# Tuning a minibinder against the Imeberivirus coat protein

The target is the Imeberivirus coat protein, or possibly one domain of it: MAAITNVTVKKADGTTDIVYTAIQPASGDGQYAVWRQEDTSVPSAFRPTLKMKTSDNGPKTARKPHLEYSYPYTYTDSTTGLKMQAHVVLASSDFLVPTQVPDAVIAEAVHQFTNLLVNTAVRDSIKAGITPT

The starting binder is a 76-residue helical minibinder: GDDDEDDEEGDPEVRYMRREYMKANPARGQMVRNNYLEAIETVKSNGGSEKDYQEVRDYFKKFWRLLYKAYVAAQQ

Backbone model:
């Protein structure tokens, strides 16, 4: 099992790097690994966070990776000059990976799904909050 | 009670400032308190450490001090 490492992605501009720092490895099965975009000007609660855990299903015939992502929207309070969190953009993914599925098929399924998420039409629909009609 | 719900960890001056501000500005005061409570829930949801909780408490203590100072200045 690979050790947790930082993850770098691009901002929406497609050019600027943003690092999600490895904060906490999963301490065991069903425990969260945590990554967070660091900004020491605010509490960690106001920082974008990705967390992931994996567990068995009830009969132990499949693995269930689970991811949670939060992106807080903050604004500067004009009286105090400090940021307040107004709203949070949330995303999550749940996978069911049966133990009987060959590794090559699992890889193909995961790659196609993640490629669909970054597809322009799909991503634009998410941003607009409108499913194609 | 209020004493049992002191999210600023027993800082009597901040508790006084918060209570006095909220008497005069109940809607805004409640909005700030709701923001604090949401931040605490976010730390809990993320499996945060005591350091993470203390960061939120310290941040909102500073928020209440600044808010109260501005309120007092406006009375003069």
């Amino acid at each position: 099992m690979a050790a947790i490492t930082n993850v770098t992605v691009k901002k929406a501009d497609g050019t600027t790097d943003i690092v999600y720092t490895a904060i906490q490895p999963a301490s065991g099965d069903g425990q969260y690994a945590v990554w967070r975009q660091e900004d020491t000007s605010v509490p960690s609660a106001f920082r974008p966070t990705l967390k992931m855990k994996t567990s068995d299903n009830g009969p132990k015939t499949a693995r269930k990776p689970h991811l949670e992502y939060s992106y807080p929207y903050t604004y500067t309070d004009s009286t105090t000059g400090l940021k307040m969190q107004a709203h949070v953009v949330l995303a999550s993914s749940d996978f069911l990976v049966p133990t009987q599925v060959p590794d090559a098929v699992i890889a193909e399924a995961v790659h196609q799904f993640t490629n669909l998420l970054v597809n322009t039409a799909v991503r634009d629909s998410i941003k607009a909050g409108i499913t194609p009609t | 009670g209020d004493d049992d719900e002191d999210d600023e960890e027993g800082d009597p001056e901040v508790r006084y400032m918060r209570r006095e501000y909220m008497k005069a500005n109940p809607a805004r005061g409640q909005m700030v308190r709701n923001n604090y409570l949401e931040a605490i829930e976010t730390v809990k949801s993320n499996g945060g450490s005591e350091k993470d909780y203390q960061e939120v408490r310290d941040y909102f203590k500073k928020f209440w001090r600044l808010l109260y100072k501005a309120y007092v200045a406006a009375q003069q």

The site spans target strands and loops. Binder helix 2 runs from target D77 and T79, past M84 and Q85, to A45 and K51. Helix 3 lies against the target loop carrying P43, S44 and F46, and against a patch formed by T79, T80, L82 and M84.

All structures and changes in binding here are computed, and none has been measured. Each trial mutates the best design so far, called the reference, and is compared with it.

## Trial 1: F63I and L67R

When F63I and L67R are introduced, the predicted complex is weaker, so neither is kept. Binder F63 spreads its ring across target D77, T80, L82 and M84, whereas isoleucine reaches only M84. R67 keeps the leucine's contacts with target T79 and T80 and forms a salt bridge with D77, but binder R28 loses its own bridge to that residue. Reduced packing and competition for D77 are both plausible costs.

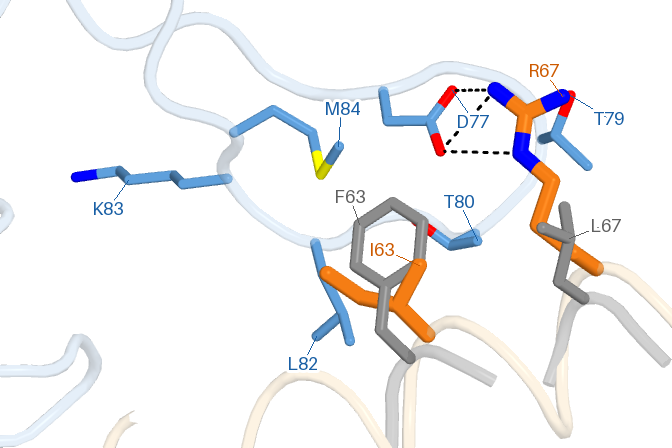
F63I and L67R near target D77, T79, T80, L82 and M84, with old side chains gray, new ones orange and target residues blue. The close-ups each come from a single predicted structure, whose polar contacts are dashed; a bond that most other predictions lack is treated as absent in the text.

## Trial 2: V56I

The predicted effect of V56I on binding is negligible, and the reference stays. Valine and isoleucine both only graze target P43 and A45, so the extra carbon finds nothing new to touch.

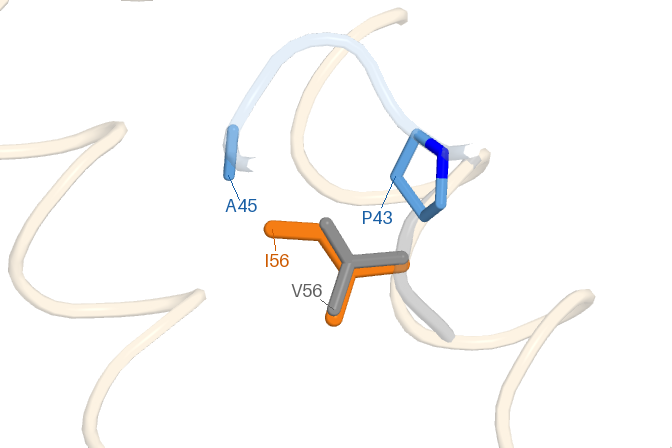
V56I beside target P43 and A45.

## Trial 3: V32I, N35E, E50I and F63I

Swap in V32I, N35E, E50I and F63I, and the binder is expected to bind more weakly, so the set is dropped. Binder I63 again retains only target M84. Binder N35 hydrogen-bonds to the backbone of target Q85, and glutamate, which lacks the amide donor, does not. Position 32 still skims target M84, and position 50 stays off the interface. The losses at 35 and 63 are the likeliest causes.

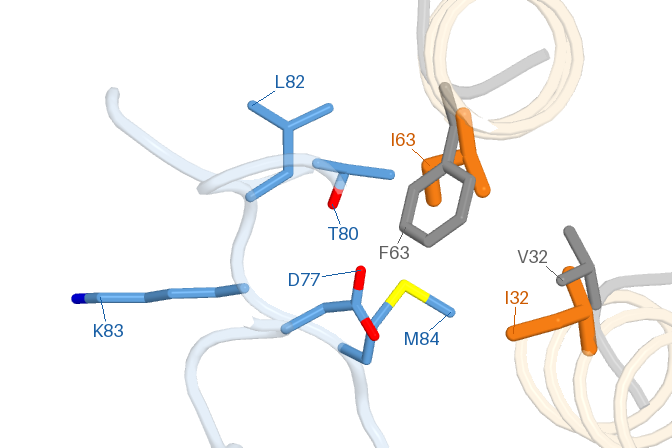
F63I and V32I with target D77, T80, L82, K83 and M84.

## Trial 4: E55Q, Y59L, F63L and L66M

Should E55Q, Y59L, F63L and L66M be adopted, the target is predicted to be held far more weakly, so they are rejected. The variant cannot be placed reliably, leaving only the old contacts to read. Binder Y59 lies against target P43 and F46 and hydrogen-bonds to the K83 backbone, which a leucine side chain cannot do. Removing this ring together with F63 probably strips helix 3 of much of its grip.

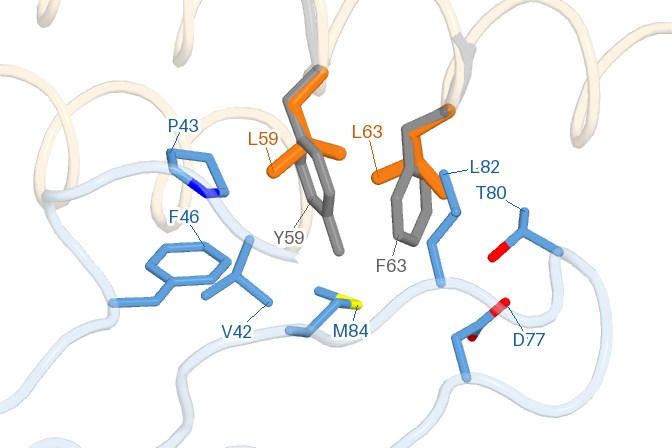
F63L and Y59L laid onto the earlier design's pose, near target P43, F46, T80, L82 and M84.

## Trial 5: L66V

With L66V, the modelled complex is about as tight as before, and the reference is unchanged. The shorter valine keeps target T80 but lets go of L82, and binder N35 loses its bond to the target Q85 backbone. Neither contact appears essential.

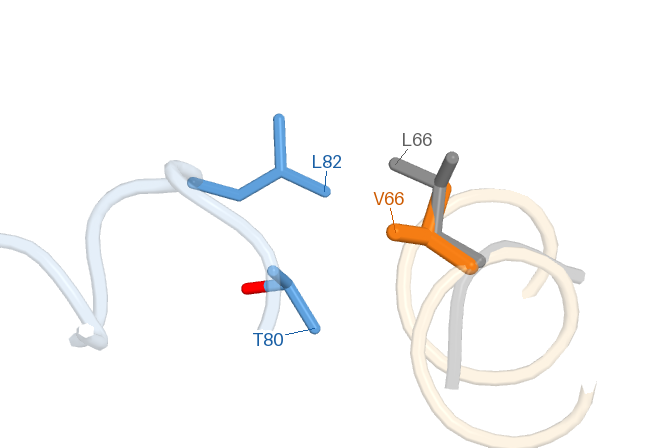
L66V next to target T80 and L82.

## Trial 6: K44R and S45A

K44R and S45A leave predicted binding comparable to the reference and are not carried forward. Binder position 44 has no lasting contact with the target. Alanine at 45 gives up the serine hydroxyl's hydrogen bond to target K51 but keeps the backbone one, suggesting that the hydroxyl is dispensable.

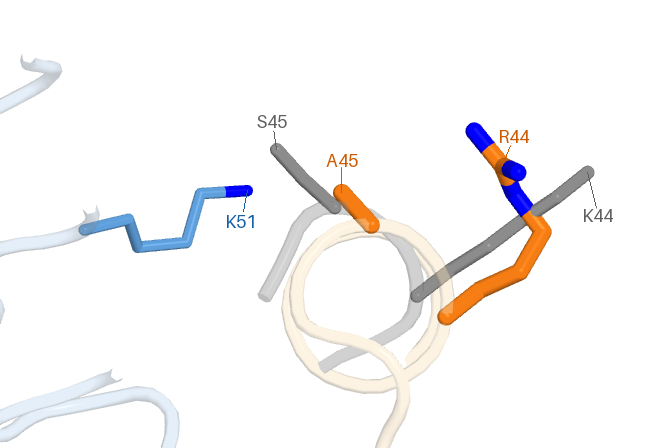
S45A and K44R, with target K51.

## Trial 7: A39V

Swap in A39V and the predicted binding weakens, so alanine stays. Binder A39 lightly touches target A45 and F46, while valine presses against F46 and Q85. Further along, binder T42 loses target A45, and the backbone bond to target K51 moves from binder S45 to N46. The branched side chain may nudge helix 2 out of position, so added contact need not mean a better fit.

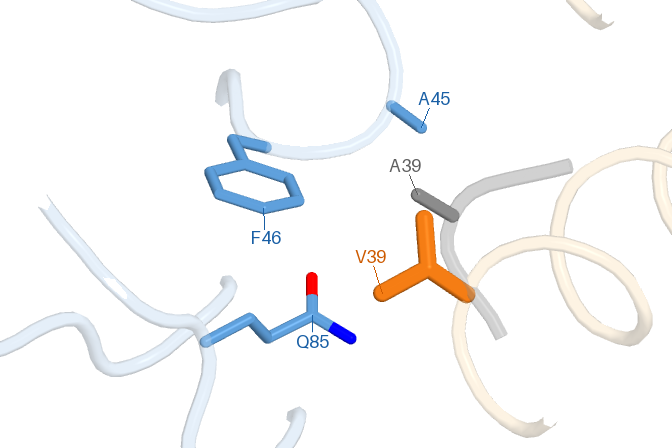
A39V among target A45, F46 and Q85.

## Trial 8: A39I, V43I, Y59D and F60Y

Should A39I, V43I, Y59D and F60Y go in, the expected hold on the target is far weaker, and all are discarded. No trustworthy bound structure emerges. Binder positions 39 and 43, both close to target A45, grow bulkier, and F60 gains a hydroxyl beside target F46. Y59D puts a charge where a ring covered nonpolar target P43 and F46, which looks costly, though this trial cannot single it out.

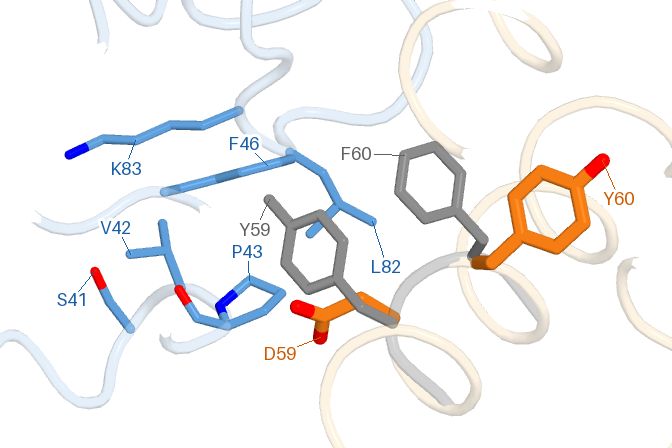
Y59D and F60Y laid onto the earlier design's pose, near target V42, P43, F46, L82 and K83.

## Trial 9: V43T and D52E

When V43T and D52E are introduced, the predicted complex is tighter, and this becomes the reference. Binder D52 hydrogen-bonds to target S44, whereas glutamate, one carbon longer, forms a salt bridge with target R36. T43 brushes target A45 just as valine did. The new charge pair is the likelier source of the gain, which comes even though binder E55 loses the target S44 backbone and Y59 loses target F46.

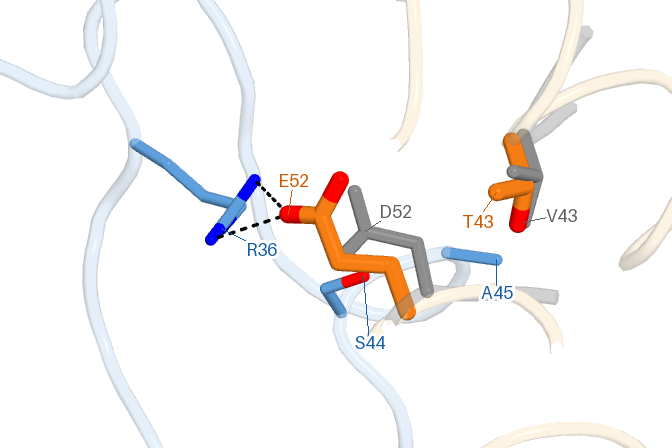
D52E and V43T with target R36, S44 and A45.

## Trial 10: K44R

K44R alone has essentially no effect on computed binding, so lysine remains. The charge is conserved, and neither side chain settles against the target.

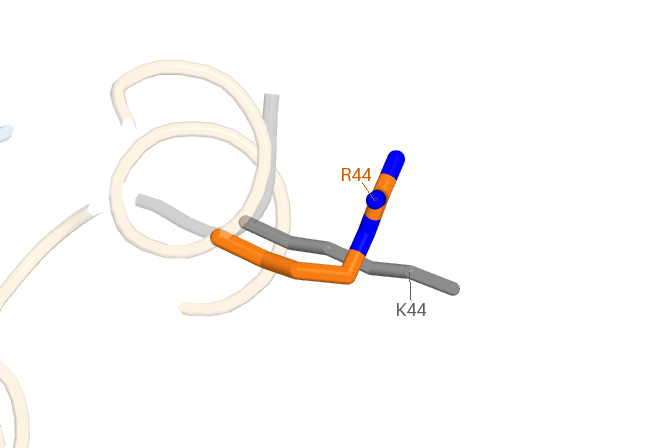
K44R, with no target residue close enough to be drawn.

## Trial 11: R28K

Swap in R28K and the design is a stronger predicted binder, making it the new reference. Lysine keeps both the salt bridge to target D77 and the hydrogen bond to T79. Elsewhere, binder Y59 gains contact with target L82. The slimmer side chain may let the helices settle better, but the contacts do not clearly explain the gain.

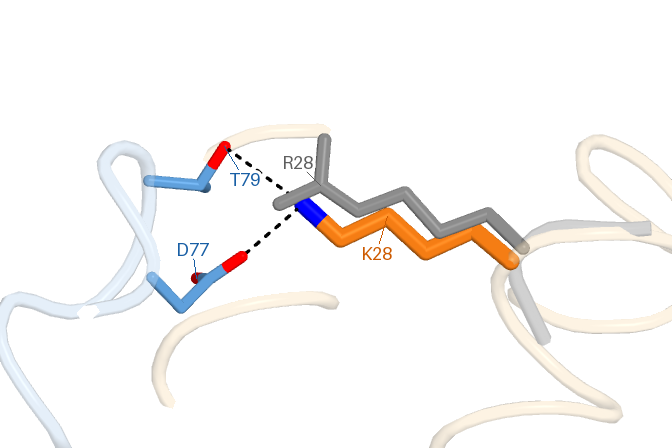
R28K facing target D77 and T79.

## Trial 12: A39G, E52K, F60M and L67M

Should A39G, E52K, F60M and L67M be adopted, the modelled grip is far weaker, so none is kept. E52K reverses the charge that paired with target R36, and that bridge disappears. Binder M60 contacts target M84 instead of F46, while binder M31 and V32 lose M84. Glycine at 39 may loosen helix 2. M67 preserves the contacts with target T79 and T80, making it the least suspect.

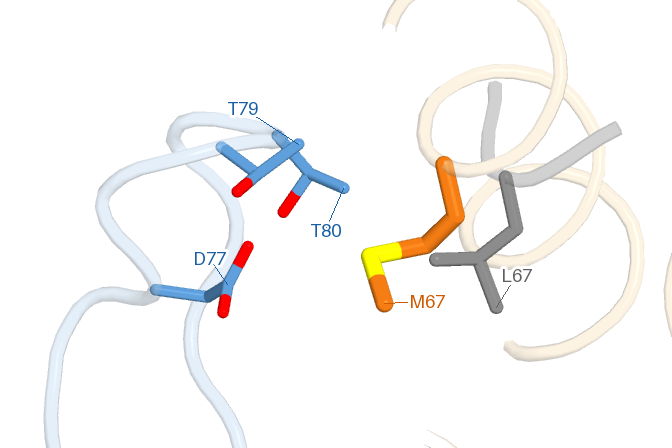
L67M beside target D77, T79 and T80.

## Trial 13: K28E, N35I, N46D and L67H

With K28E, N35I, N46D and L67H, the predicted complex is weaker, and the reference stands. Binder E28 loses target D77 and T79, as expected of an acid facing an acid. I35 trades the backbone hydrogen bond to target Q85 for wider packing, D46 gains a salt bridge with target K51, and H67 stays against target T79 and T80. The loss at 28 may outweigh those new contacts.

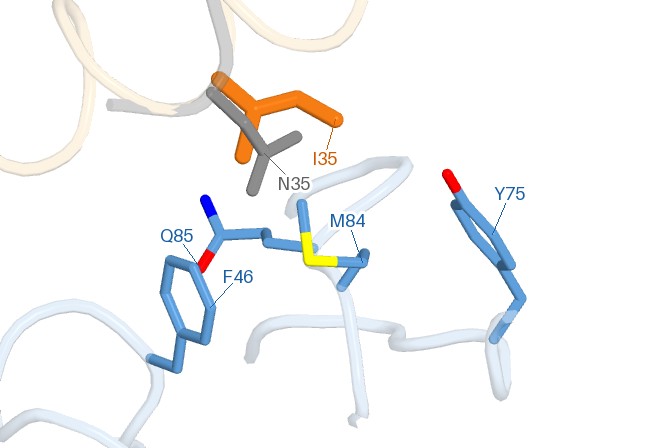
N35I among target F46, Y75, M84 and Q85.

## Trial 14: N46R

The effect of N46R is a large drop in predicted binding, and it is rejected. Binder N46 sits loosely near target Q24, V34, T49 and K51. Arginine adds hydrogen bonds to target T49, S70 and the S44 backbone, but brings its positive charge close to target R36. Binder S45 also loses its side-chain bond to target K51, and Y59 loses L82. Repulsion and crowding probably overwhelm the added bonds.

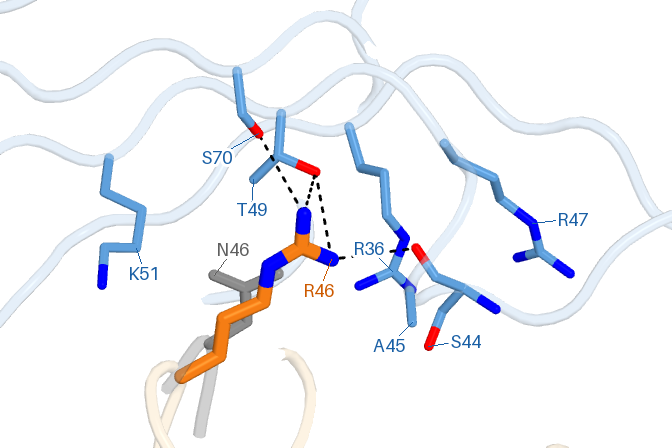
N46R surrounded by target R36, S44, T49, K51 and S70.

## Trial 15: D4E and E41R

Swap in D4E and E41R, and the design is expected to bind like the reference, which stays. Neither binder position, 4 in the N-terminal loop or 41 on helix 2, engages the target, so even a charge reversal seems to go unnoticed.

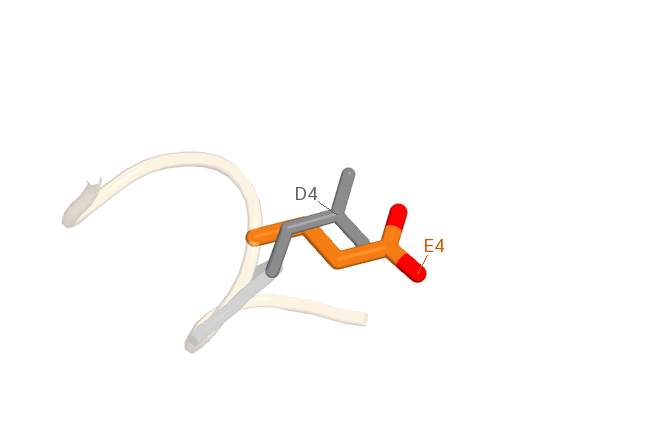
D4E, with no target residue near enough to show.

## Trial 16: E8L and S45A

Should E8L and S45A be adopted, the target is predicted to be held about as tightly, so the reference is retained. Binder loop position 8 makes no persistent contact. Alanine at 45 again keeps only the backbone bond to target K51, at no apparent cost.

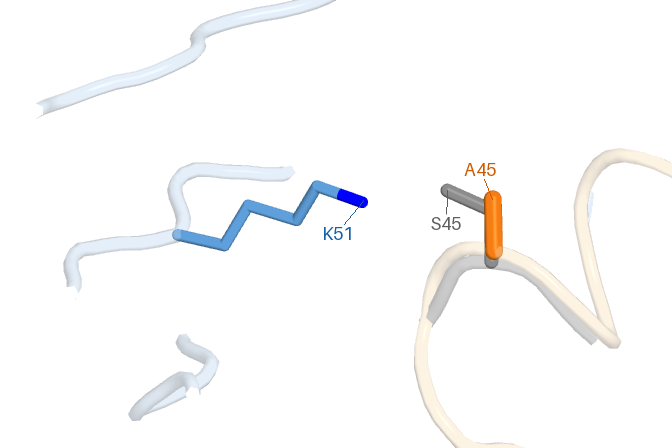
S45A next to target K51.

## Trial 17: E5D

When E5D is introduced, computed binding is much the same, and the mutation is left out. It shortens an acidic side chain in the binder's loop, which touches the target neither before nor after.

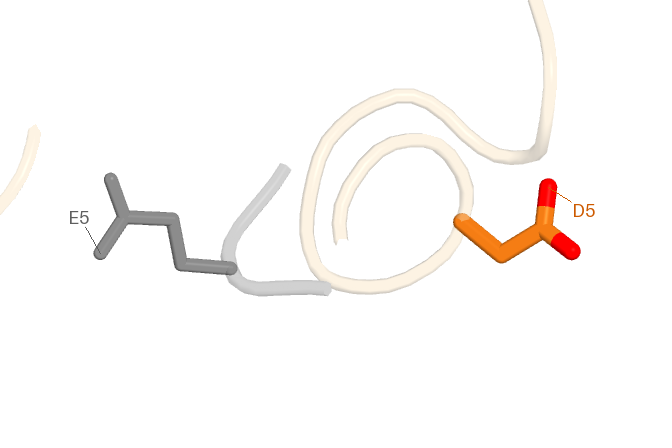
E5D, with the old binder laid onto the new pose and no target residue close enough to draw.

## Trial 18: K28R, T43V, F63I and L66R

K28R, T43V, F63I and L66R reduce predicted binding and are dropped. The first two restore starting residues without changing their own contacts, though trial 11 favored lysine at 28. Binder I63 keeps target L82 and M84 but loses D77 and T80. R66 retains the leucine's packing and adds a hydrogen bond to the target T80 backbone. The missing ring is again a plausible cause, alongside the reversal at 28.

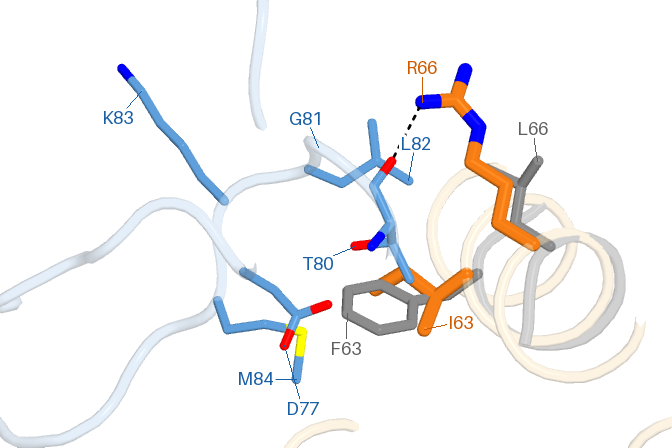
F63I and L66R with target D77, T80, L82 and M84.

## Trial 19: R18M, A27V, S45A and V56A

Swap in R18M, A27V, S45A and V56A, and the design becomes a stronger predicted binder and the new reference. Binder positions 18 and 27 lie off the interface, A45 keeps the backbone bond to target K51, and A56 still grazes target P43. Elsewhere, binder N35 gains contact with target F46, and E52 with target S44. A subtle reseating is possible, but no single mutation can be credited.

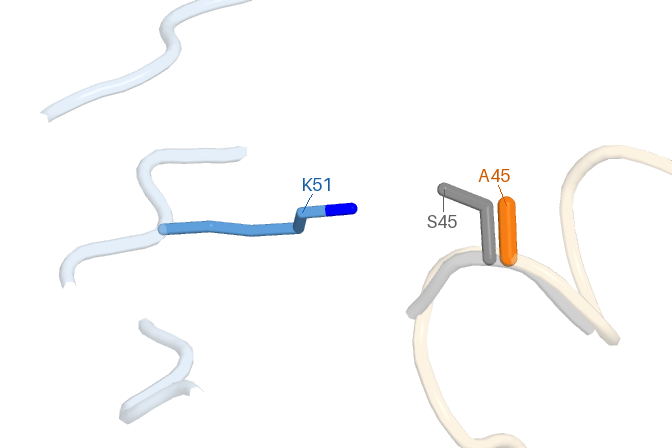
S45A alongside target K51.

## The final design

The best design overall comes from trial 19 and is predicted to bind far better than the start, with a confidently modelled interface. It carries R18M, A27V, R28K, V43T, S45A, D52E and V56A.

Its sequence is: GDDDEDDEEGDPEVRYMMREYMKANPVKGQMVRNNYLEAIETTKANGGSEKEYQEARDYFKKFWRLLYKAYVAAQQ

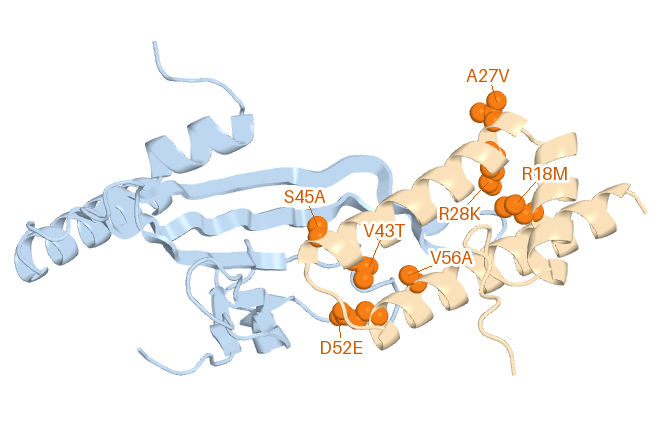
The whole final complex, with the target pale blue, the binder pale orange and side chains that differ from the start shown as orange spheres.

## What this target wants from a binder

The predictions favor an aromatic center on helix 3. Binder F63 covers target D77, T80, L82 and M84, Y59 lies against target V42, P43 and L82 while bonding to the K83 backbone, and F60 meets target F46. Every variant replacing one of these rings fares worse, although each also carries other mutations. Binder L66 and L67 extend the packing around target T80, and valine is tolerated at 66.

Around that center, the predictions favor complementary charges: lysine at binder 28 for target D77 and, probably, glutamate at binder 52 for target R36. On helix 2, they favor a small alanine at 39 beside target F46, and the best design keeps N35 and N46 for hydrogen bonds to target Q85 and K51. Binder position 45 seems to need only its backbone bond, and the changes tried at 4, 5, 8, 41 and 44 matter little.

The clearest things to avoid are arginine at binder 46, close to target R36, and valine at 39. Reversing the charge at 28 or 52 also looks unfavorable, though neither reversal is tested alone.